Designing a nanobody against a cyanobacterial peptidase A2 domain protein

The starting design is a 123-residue nanobody with no reliably modelled position on its target, a peptidase A2 domain-containing protein from Cyanobacteriota. All structures and binding effects here are computed predictions, and none has been measured.

Target sequence: MFWRQAEGLLDTGASVNVLPYELGLQLGLIWENETLSVVLAGNLARFEARAVVVEGQVSSFPAVDLAFAWTQATDVPLILGQANFFFEFEVCFFRARSEFEISPKQVG

Starting nanobody: QVQLQESGGGLVQAGGSLRLSCTTSGLTSFIIRYSWFRQAPGEEREFVGAIGRLTGRTDYADSVKGRFTISRDNAKNTFYLQMNSLKTEDTAVYYCAALGFAAGNPFSLPTYWGQGTQVTVSS

In silico complex, binder last:
Amino acid sequence: MFWRQAEGLLDTGASVNVLPYELGLQLGLIWENETLSVVLAGNLARFEARAVVVEGQVSSFPAVDLAFAWTQATDVPLILGQANFFFEFEVCFFRARSEFEISPKQVG
Amino acid sequence: QVQLQESGGGLVQAGGSLRLSCTTSGLTSFIIRYSWFRQAPGEEREFVGAIGRLTGRTDYADSVKGRFTISRDNAKNTFYLQMNSLKTEDTAVYYCAALGFAAGNPFSLPTYWGQGTQVTVSS
């Protein structure tokens, strides 16, 4: 398993995290080893996607296991969504300041 | 899609130790987190601890910190609860649980539960 620094789009409207095809390859994932197909909504629905679990680390916070739909789509960002990024982190948005804060949630 | 089965429960004297095992089967490669919970009669189910399937990071309830240890063996699809320095208040039914993807519904992160195993700590 390889670490790769990446920038993700926080998307409260995304039901799942989405991992771009090339980034999954750069992490050392092997498409043929992942067997659970996932059907994504919208423009991504026509691309095959498979469920993967990888380690994710935000800043200096402890690493967590993150579940992604690993898509074969090419022009998609790394998307951080409800299942399970917002499940693992508390995210507060401050619209007047165009800011957000992220902190780990407690387990349990 | 994921089935869990606890084993290793039983009767133990206070101060003793006991190791519980939880074997998982089915779509186990999509599990994110393994957890242990317990429930004493007439009480709500209480969190005991958890371990990330890939990270191996652990988290524990304050009441068990320093006495209980969670570990996992991903090659055997099994995770464990090592309970040391047991107290009578640890008496409960212990449940293993797993959080993971569901086949056919990627928008759900269900928790899958075992059937429970009784641990009784006698004074």

Residues are numbered sequentially along each chain, without an antibody numbering scheme. Replacements are all in the nanobody, whose binding loops are CDR1, CDR2 and CDR3. Each step is compared with the working design, the best so far.

1. Q: Tell me what T55N/R57L/P106I does to predicted affinity for the target. A: It lowers it. CDR2 trades a hydroxyl for an amide and loses a positive charge, while CDR3 loses a rigid proline. Neither version has a dependable pose, so contacts cannot explain the decline. The starting design stays.

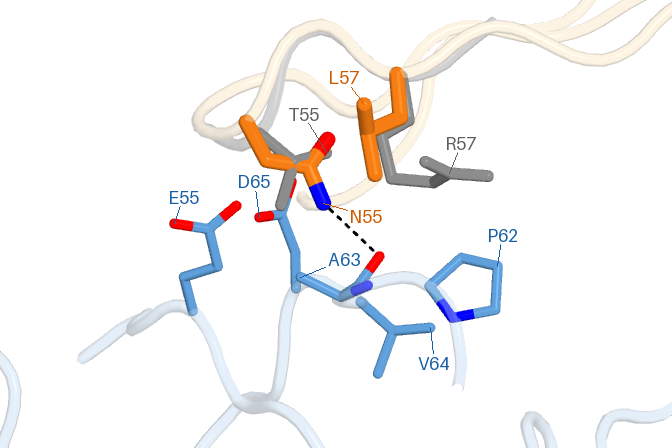
T55N and R57L near target E55 and P62 through D65, with old side chains in gray, new ones in orange and target residues in blue. The close-ups each come from a single predicted structure, whose polar contacts are dashed; only those that persist from model to model count as bonds in the text.

2. Q: Would R53K be a step backward for this binder? A: Yes, predicted binding worsens. Lysine keeps the positive charge in CDR2 but lacks arginine's flat, branched tip. With placement still uncertain, no lost contact can be identified, and R53 stays.

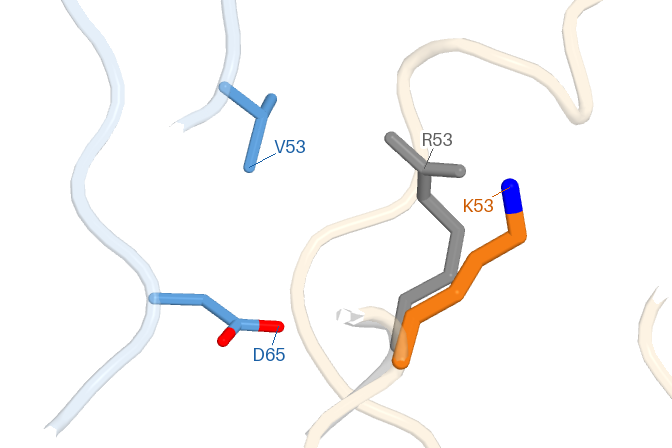
R53K beside target V53 and D65.

3. Q: True or false: the F30S/T55K/F101I variant is predicted to bind less tightly than the working design. A: True. CDR1 and CDR3 each lose an aromatic ring and CDR2 gains a charge. The pose remains unresolved and the three effects cannot be separated, so none is kept.

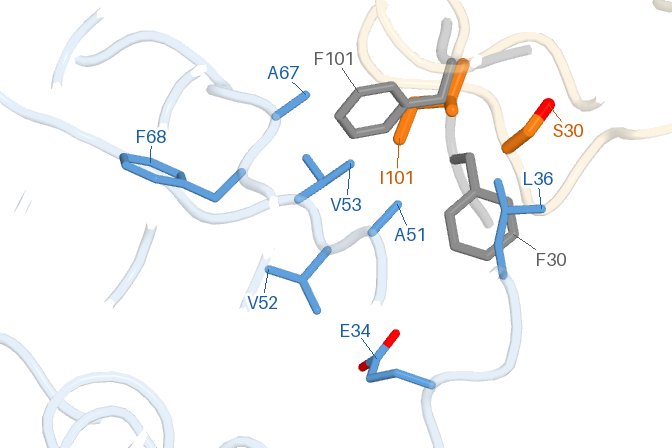
F30S and F101I with target residues including L36, A51, V53 and A67.

4. Q: Would the T55W/R57W/D59Y variant bind less well than the working design? A: Yes, less well, by prediction. Large aromatic side chains can bury plenty of surface, but adding these to CDR2 yields no convincing fit. The set is dropped.

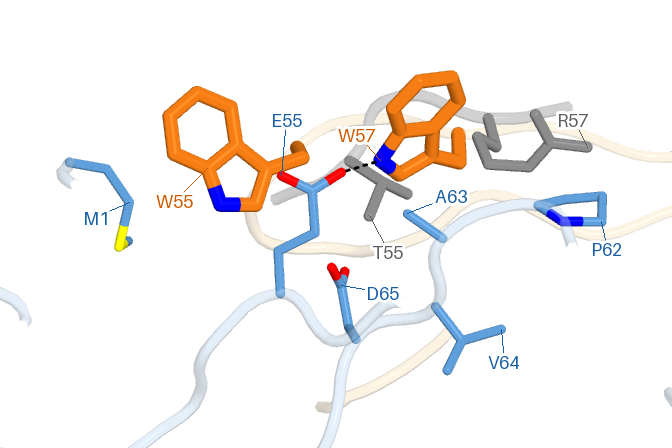
T55W and R57W near target M1, E55 and P62 through D65.

5. Q: What does R53Y/L54K/F101K do to the binder's expected affinity? A: It lowers it. Tyrosine replaces a CDR2 arginine, and charged lysines replace hydrophobic residues in CDR2 and CDR3. There are still no trustworthy contacts to show why, and the working design is unchanged.

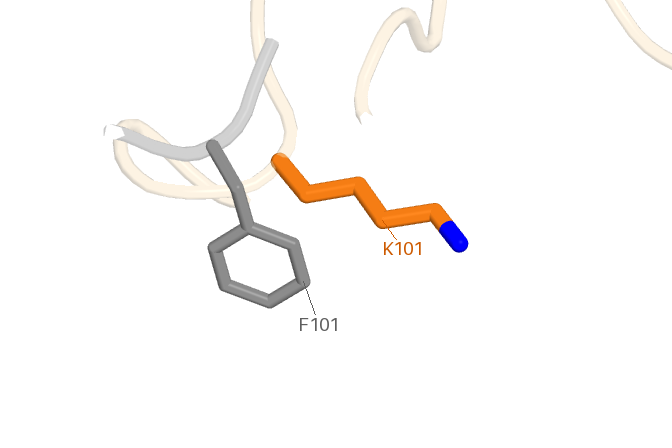
F101K, with the old binder laid onto the new pose and no target residue close enough to draw.

6. Q: Tell me what R57F does to computed affinity. A: It leaves it about the same. Exchanging a charge for an aromatic ring in CDR2 does not settle the nanobody on the target, so this says little about what the position prefers. R57 stays.

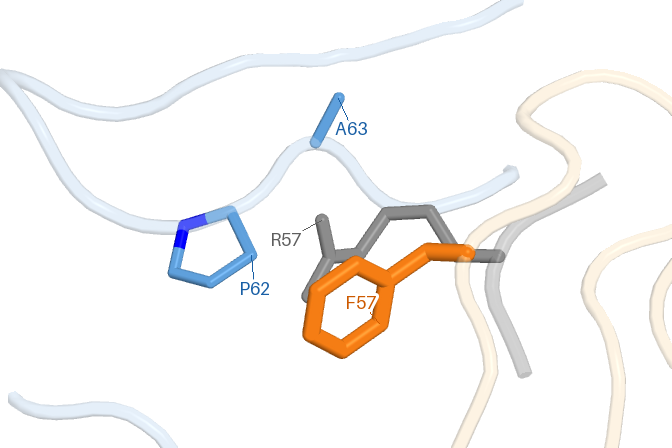
R57F next to target P62 and A63.

7. Q: Would L54M/D59G set this binder back? A: No, the prediction is more like standing still. Within CDR2, methionine preserves leucine's hydrophobic character and glycine removes an acidic side chain. Placement is uncertain before and after, and neither replacement is carried forward.

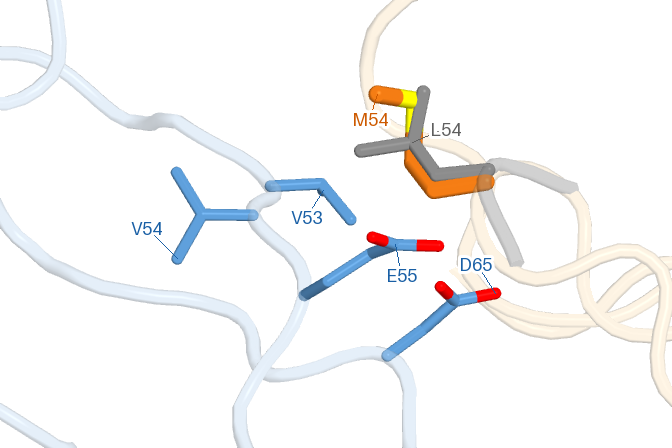
L54M beside target V53, V54, E55 and D65.

8. Q: True or false: the F101P variant binds less tightly than the working design. A: False; it is predicted to bind more tightly. A well-defined pose now appears, with P101 in CDR3 resting against target L36, a loop residue. Proline restricts the backbone and is much smaller than phenylalanine, so it may hold CDR3 in a shape that fits. F101P joins the working design.

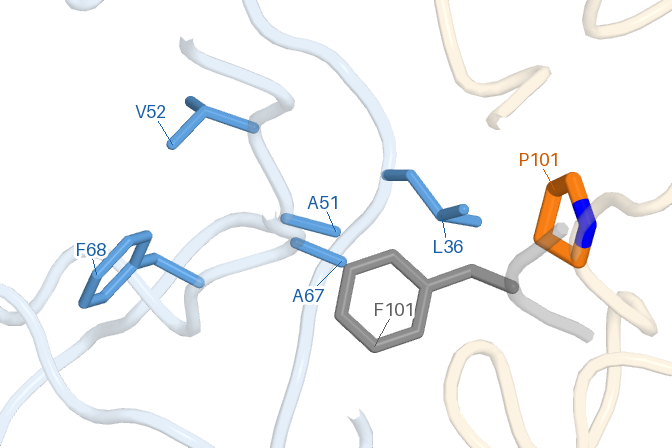
F101P among target L36, A51, V52, A67 and F68.

9. Q: Would the L54N variant bind less well than the working design? A: Yes, far less well in the model. Binder L54, in CDR2, lies against target strand residues V53, V54, E55 and D65, and makes a backbone hydrogen bond to D65. With asparagine there, the pose becomes unreliable. A polar amide probably cannot replace leucine's nonpolar packing across these strands, so L54 stays.

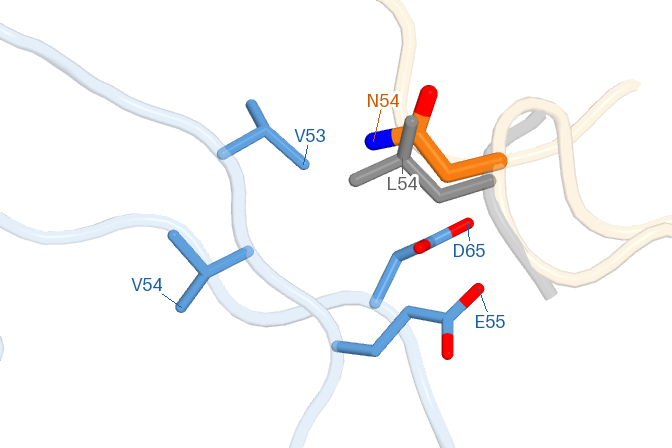
L54N against target V53, V54, E55 and D65.

10. Q: What does F30L/T55S do to predicted affinity? A: It raises it greatly. In CDR1, L30 keeps phenylalanine's contacts with target L36, A51 and V52 but gives up V53 and A67. In CDR2, S55 keeps threonine's backbone and side-chain hydrogen bonding to target D65 and its packing on E55 and V64, while packing on A63 and D65 is lost. Binder P101 gains target A67, and binder P106 leaves target L36. Smaller side chains may let the loops seat better, though neither replacement can be credited alone. Both are kept.

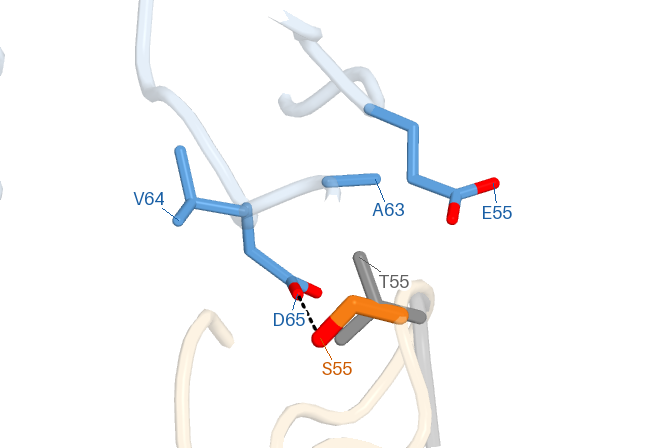
T55S beside target E55, A63, V64 and D65.

11. Q: Tell me what L30I/I31L/D59N does to modelled affinity. A: It lowers it. Where binder L30 sits firmly on target L36, A51 and V52, isoleucine only grazes A51 and V53. Position 31 brushes target V53 either way, and neighbouring binder I32 loses target A67. In CDR2, N59 turns a faint contact with the target's tail into a hydrogen bond to the V107 backbone. Looser CDR1 packing plausibly outweighs that bond, and the set is rejected.

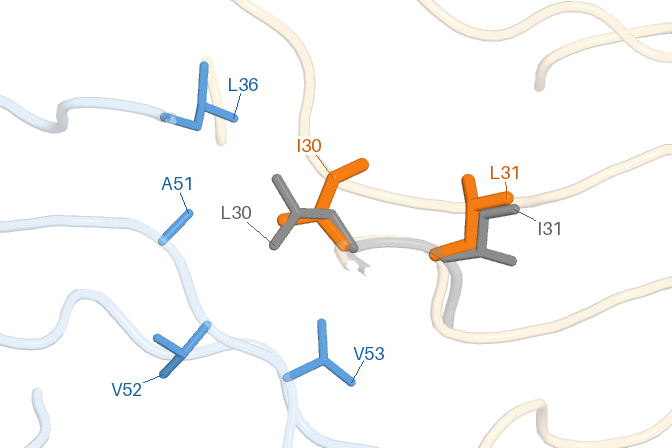
L30I and I31L facing target L36, A51, V52 and V53.

12. Q: Would L27E/L54Y/P106Y be a step backward? A: Yes, predicted binding worsens sharply. Beforehand, binder L27 in CDR1 just reaches target T35, L54 lies across the target strands, and P106 in CDR3 meets target V38. Afterwards no dependable pose remains. Tyrosine may be too bulky or polar for position 54, but the other replacements could also be responsible. All are discarded.

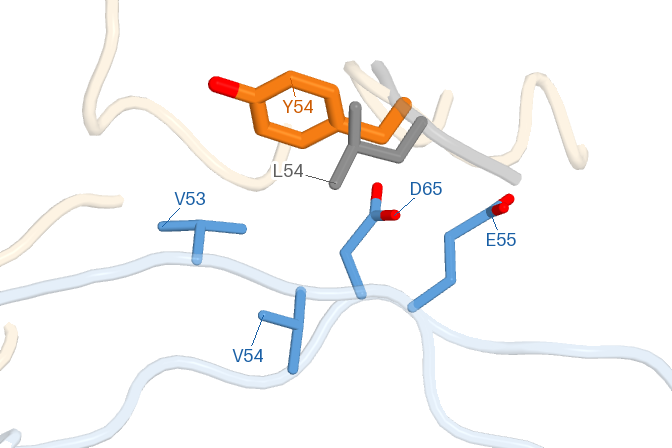
L54Y with target V53, V54, E55 and D65.

13. Q: True or false: the A103P variant is expected to bind less tightly than the working design. A: False; predicted binding is roughly equal. Alanine at this CDR3 position only skims target L36, whereas proline packs against it. The added contact brings no clear benefit, so A103 stays.

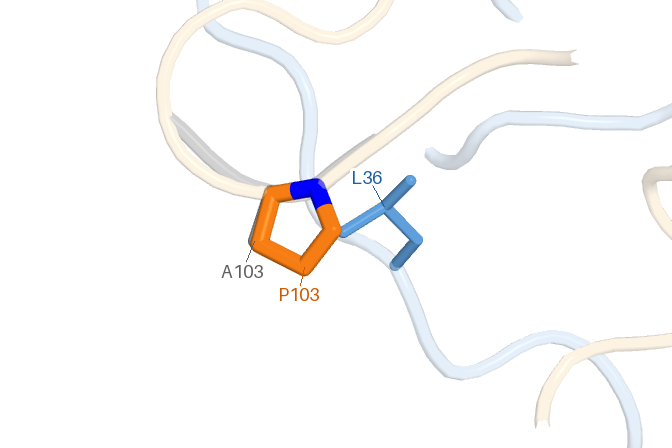
A103P next to target L36.

14. Q: Would the A103V variant bind less well than the working design? A: No, about as well, by computation. Valine also makes fuller contact with target L36. The position seems to tolerate small nonpolar side chains without rewarding the extra packing. The working design is unchanged.

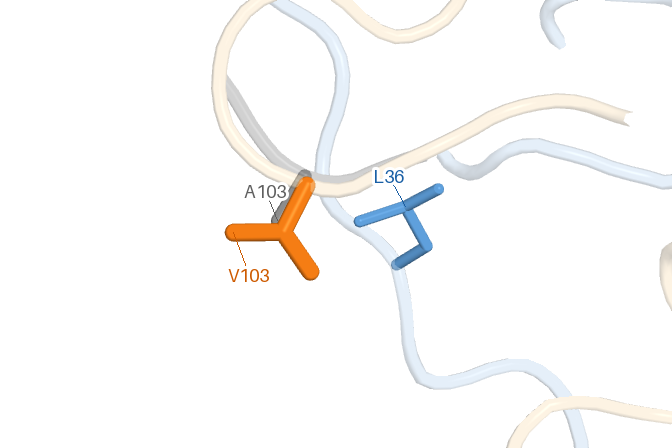
A103V next to target L36.

15. Q: What does R53K/S55N/D59E do to expected affinity? A: It lowers it drastically. In the working design, binder R53 and S55 both make backbone hydrogen bonds to target D65, the S55 hydroxyl also bonds to it, and binder D59 lightly touches target V107 and G108. These modest-looking CDR2 replacements leave no reliable pose. Disturbed bonding around target D65 is a likely cause. R53K alone also hurts in step 2, but its share here is unknown. None is kept.

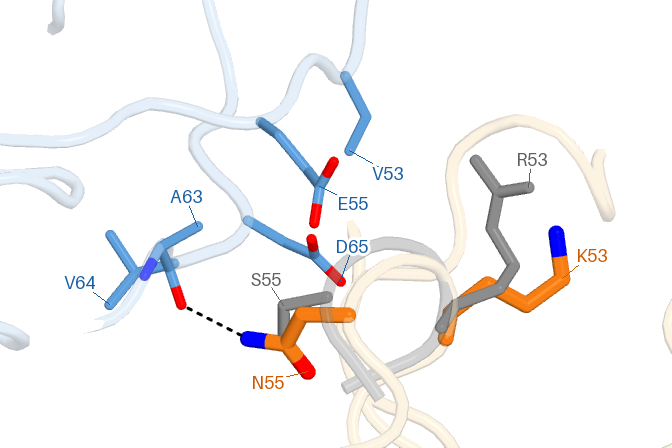
R53K and S55N around target V53, E55, A63, V64 and D65.

16. Q: Tell me what Y34V/A103P/P106E does to predicted affinity. A: It raises it. In CDR3, E106 exchanges proline's contact with target V38 for packing on V16 and L40 and a hydrogen bond to the A41 backbone. Glutamate suits such a spot, having a nonpolar stem and a tip that accepts hydrogen bonds. Binder P103 packs on target L36, position 34 in CDR1 has no steady target contact before or after, and binder L54 loses its packing on target D65. Since A103P alone is neutral, E106 is a plausible contributor, though an indirect effect of Y34V cannot be excluded. All three enter the working design.

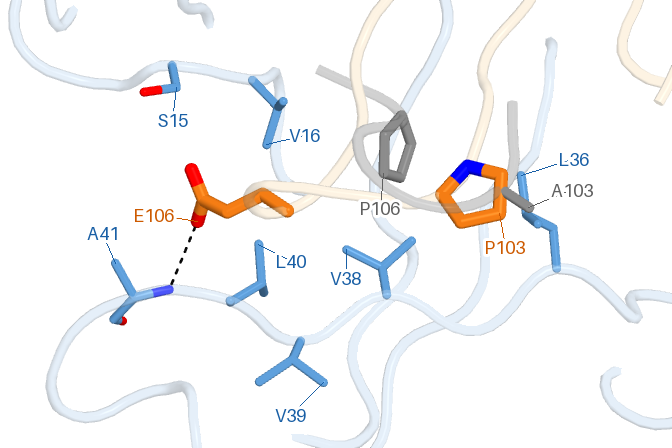
P106E and A103P near target V16, L36, V38, L40 and A41, with the old binder laid onto the new pose.

17. Q: Would E106M move this binder backward? A: Yes, modelled binding worsens. Methionine keeps target V16 but leaves L40 and loses the hydrogen bond to A41, packing instead on V38, A51, A67, F68 and A69. Binder R57 also loses target P62, and binder P101 loses target A51. The broader hydrophobic contact apparently does not repay the lost bond and shifted fit. E106 stays.

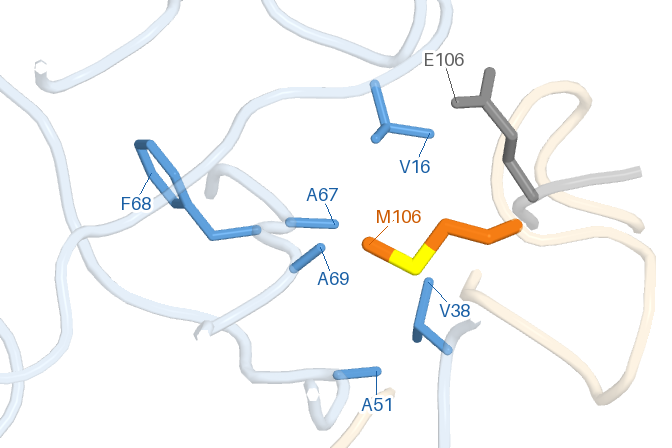
E106M among target V16, V38, A51, A67, F68 and A69, with the old binder laid onto the new pose.

The best design overall comes from step 16 and carries F30L/Y34V/T55S/F101P/A103P/P106E. It has a confidently modelled interface and is predicted to bind far better than the starting design.

Final nanobody: QVQLQESGGGLVQAGGSLRLSCTTSGLTSLIIRVSWFRQAPGEEREFVGAIGRLSGRTDYADSVKGRFTISRDNAKNTFYLQMNSLKTEDTAVYYCAALGPAPGNEFSLPTYWGQGTQVTVSS

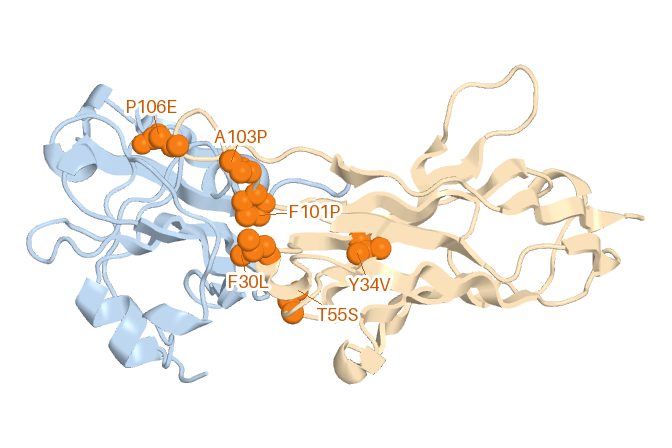
The final complex, with the target pale blue, the binder pale orange and side chains that differ from the start as orange spheres.

The predictions favor a binder that covers this target's largely nonpolar strands and adds well-placed hydrogen bonds. In CDR2, binder R53, L54 and S55 make backbone bonds to target D65. Position 54 appears to need a leucine-like side chain over target V53 through E55, and position 55 a small hydroxyl that reaches D65. In CDR1, the favored design has L30 on target L36, A51 and V52, and I32 on target V53, D65 and A67.

In CDR3, the models favor proline at 101, against target A51 and A67, and glutamate at 106, reaching the target A41 backbone. Alanine, proline or valine serves at 103. Binder F107 covers target V16, V38 and A67 through A69, binder L109 meets target A83, N84 and F87, and framework F47 touches target V107, although these binder positions are untested.

The predictions argue against asparagine at 54, lysine at 53 and methionine at 106 and, less firmly, against isoleucine at 30 or larger side chains at 55. Extra hydrophobic contact alone does not reliably improve predicted binding.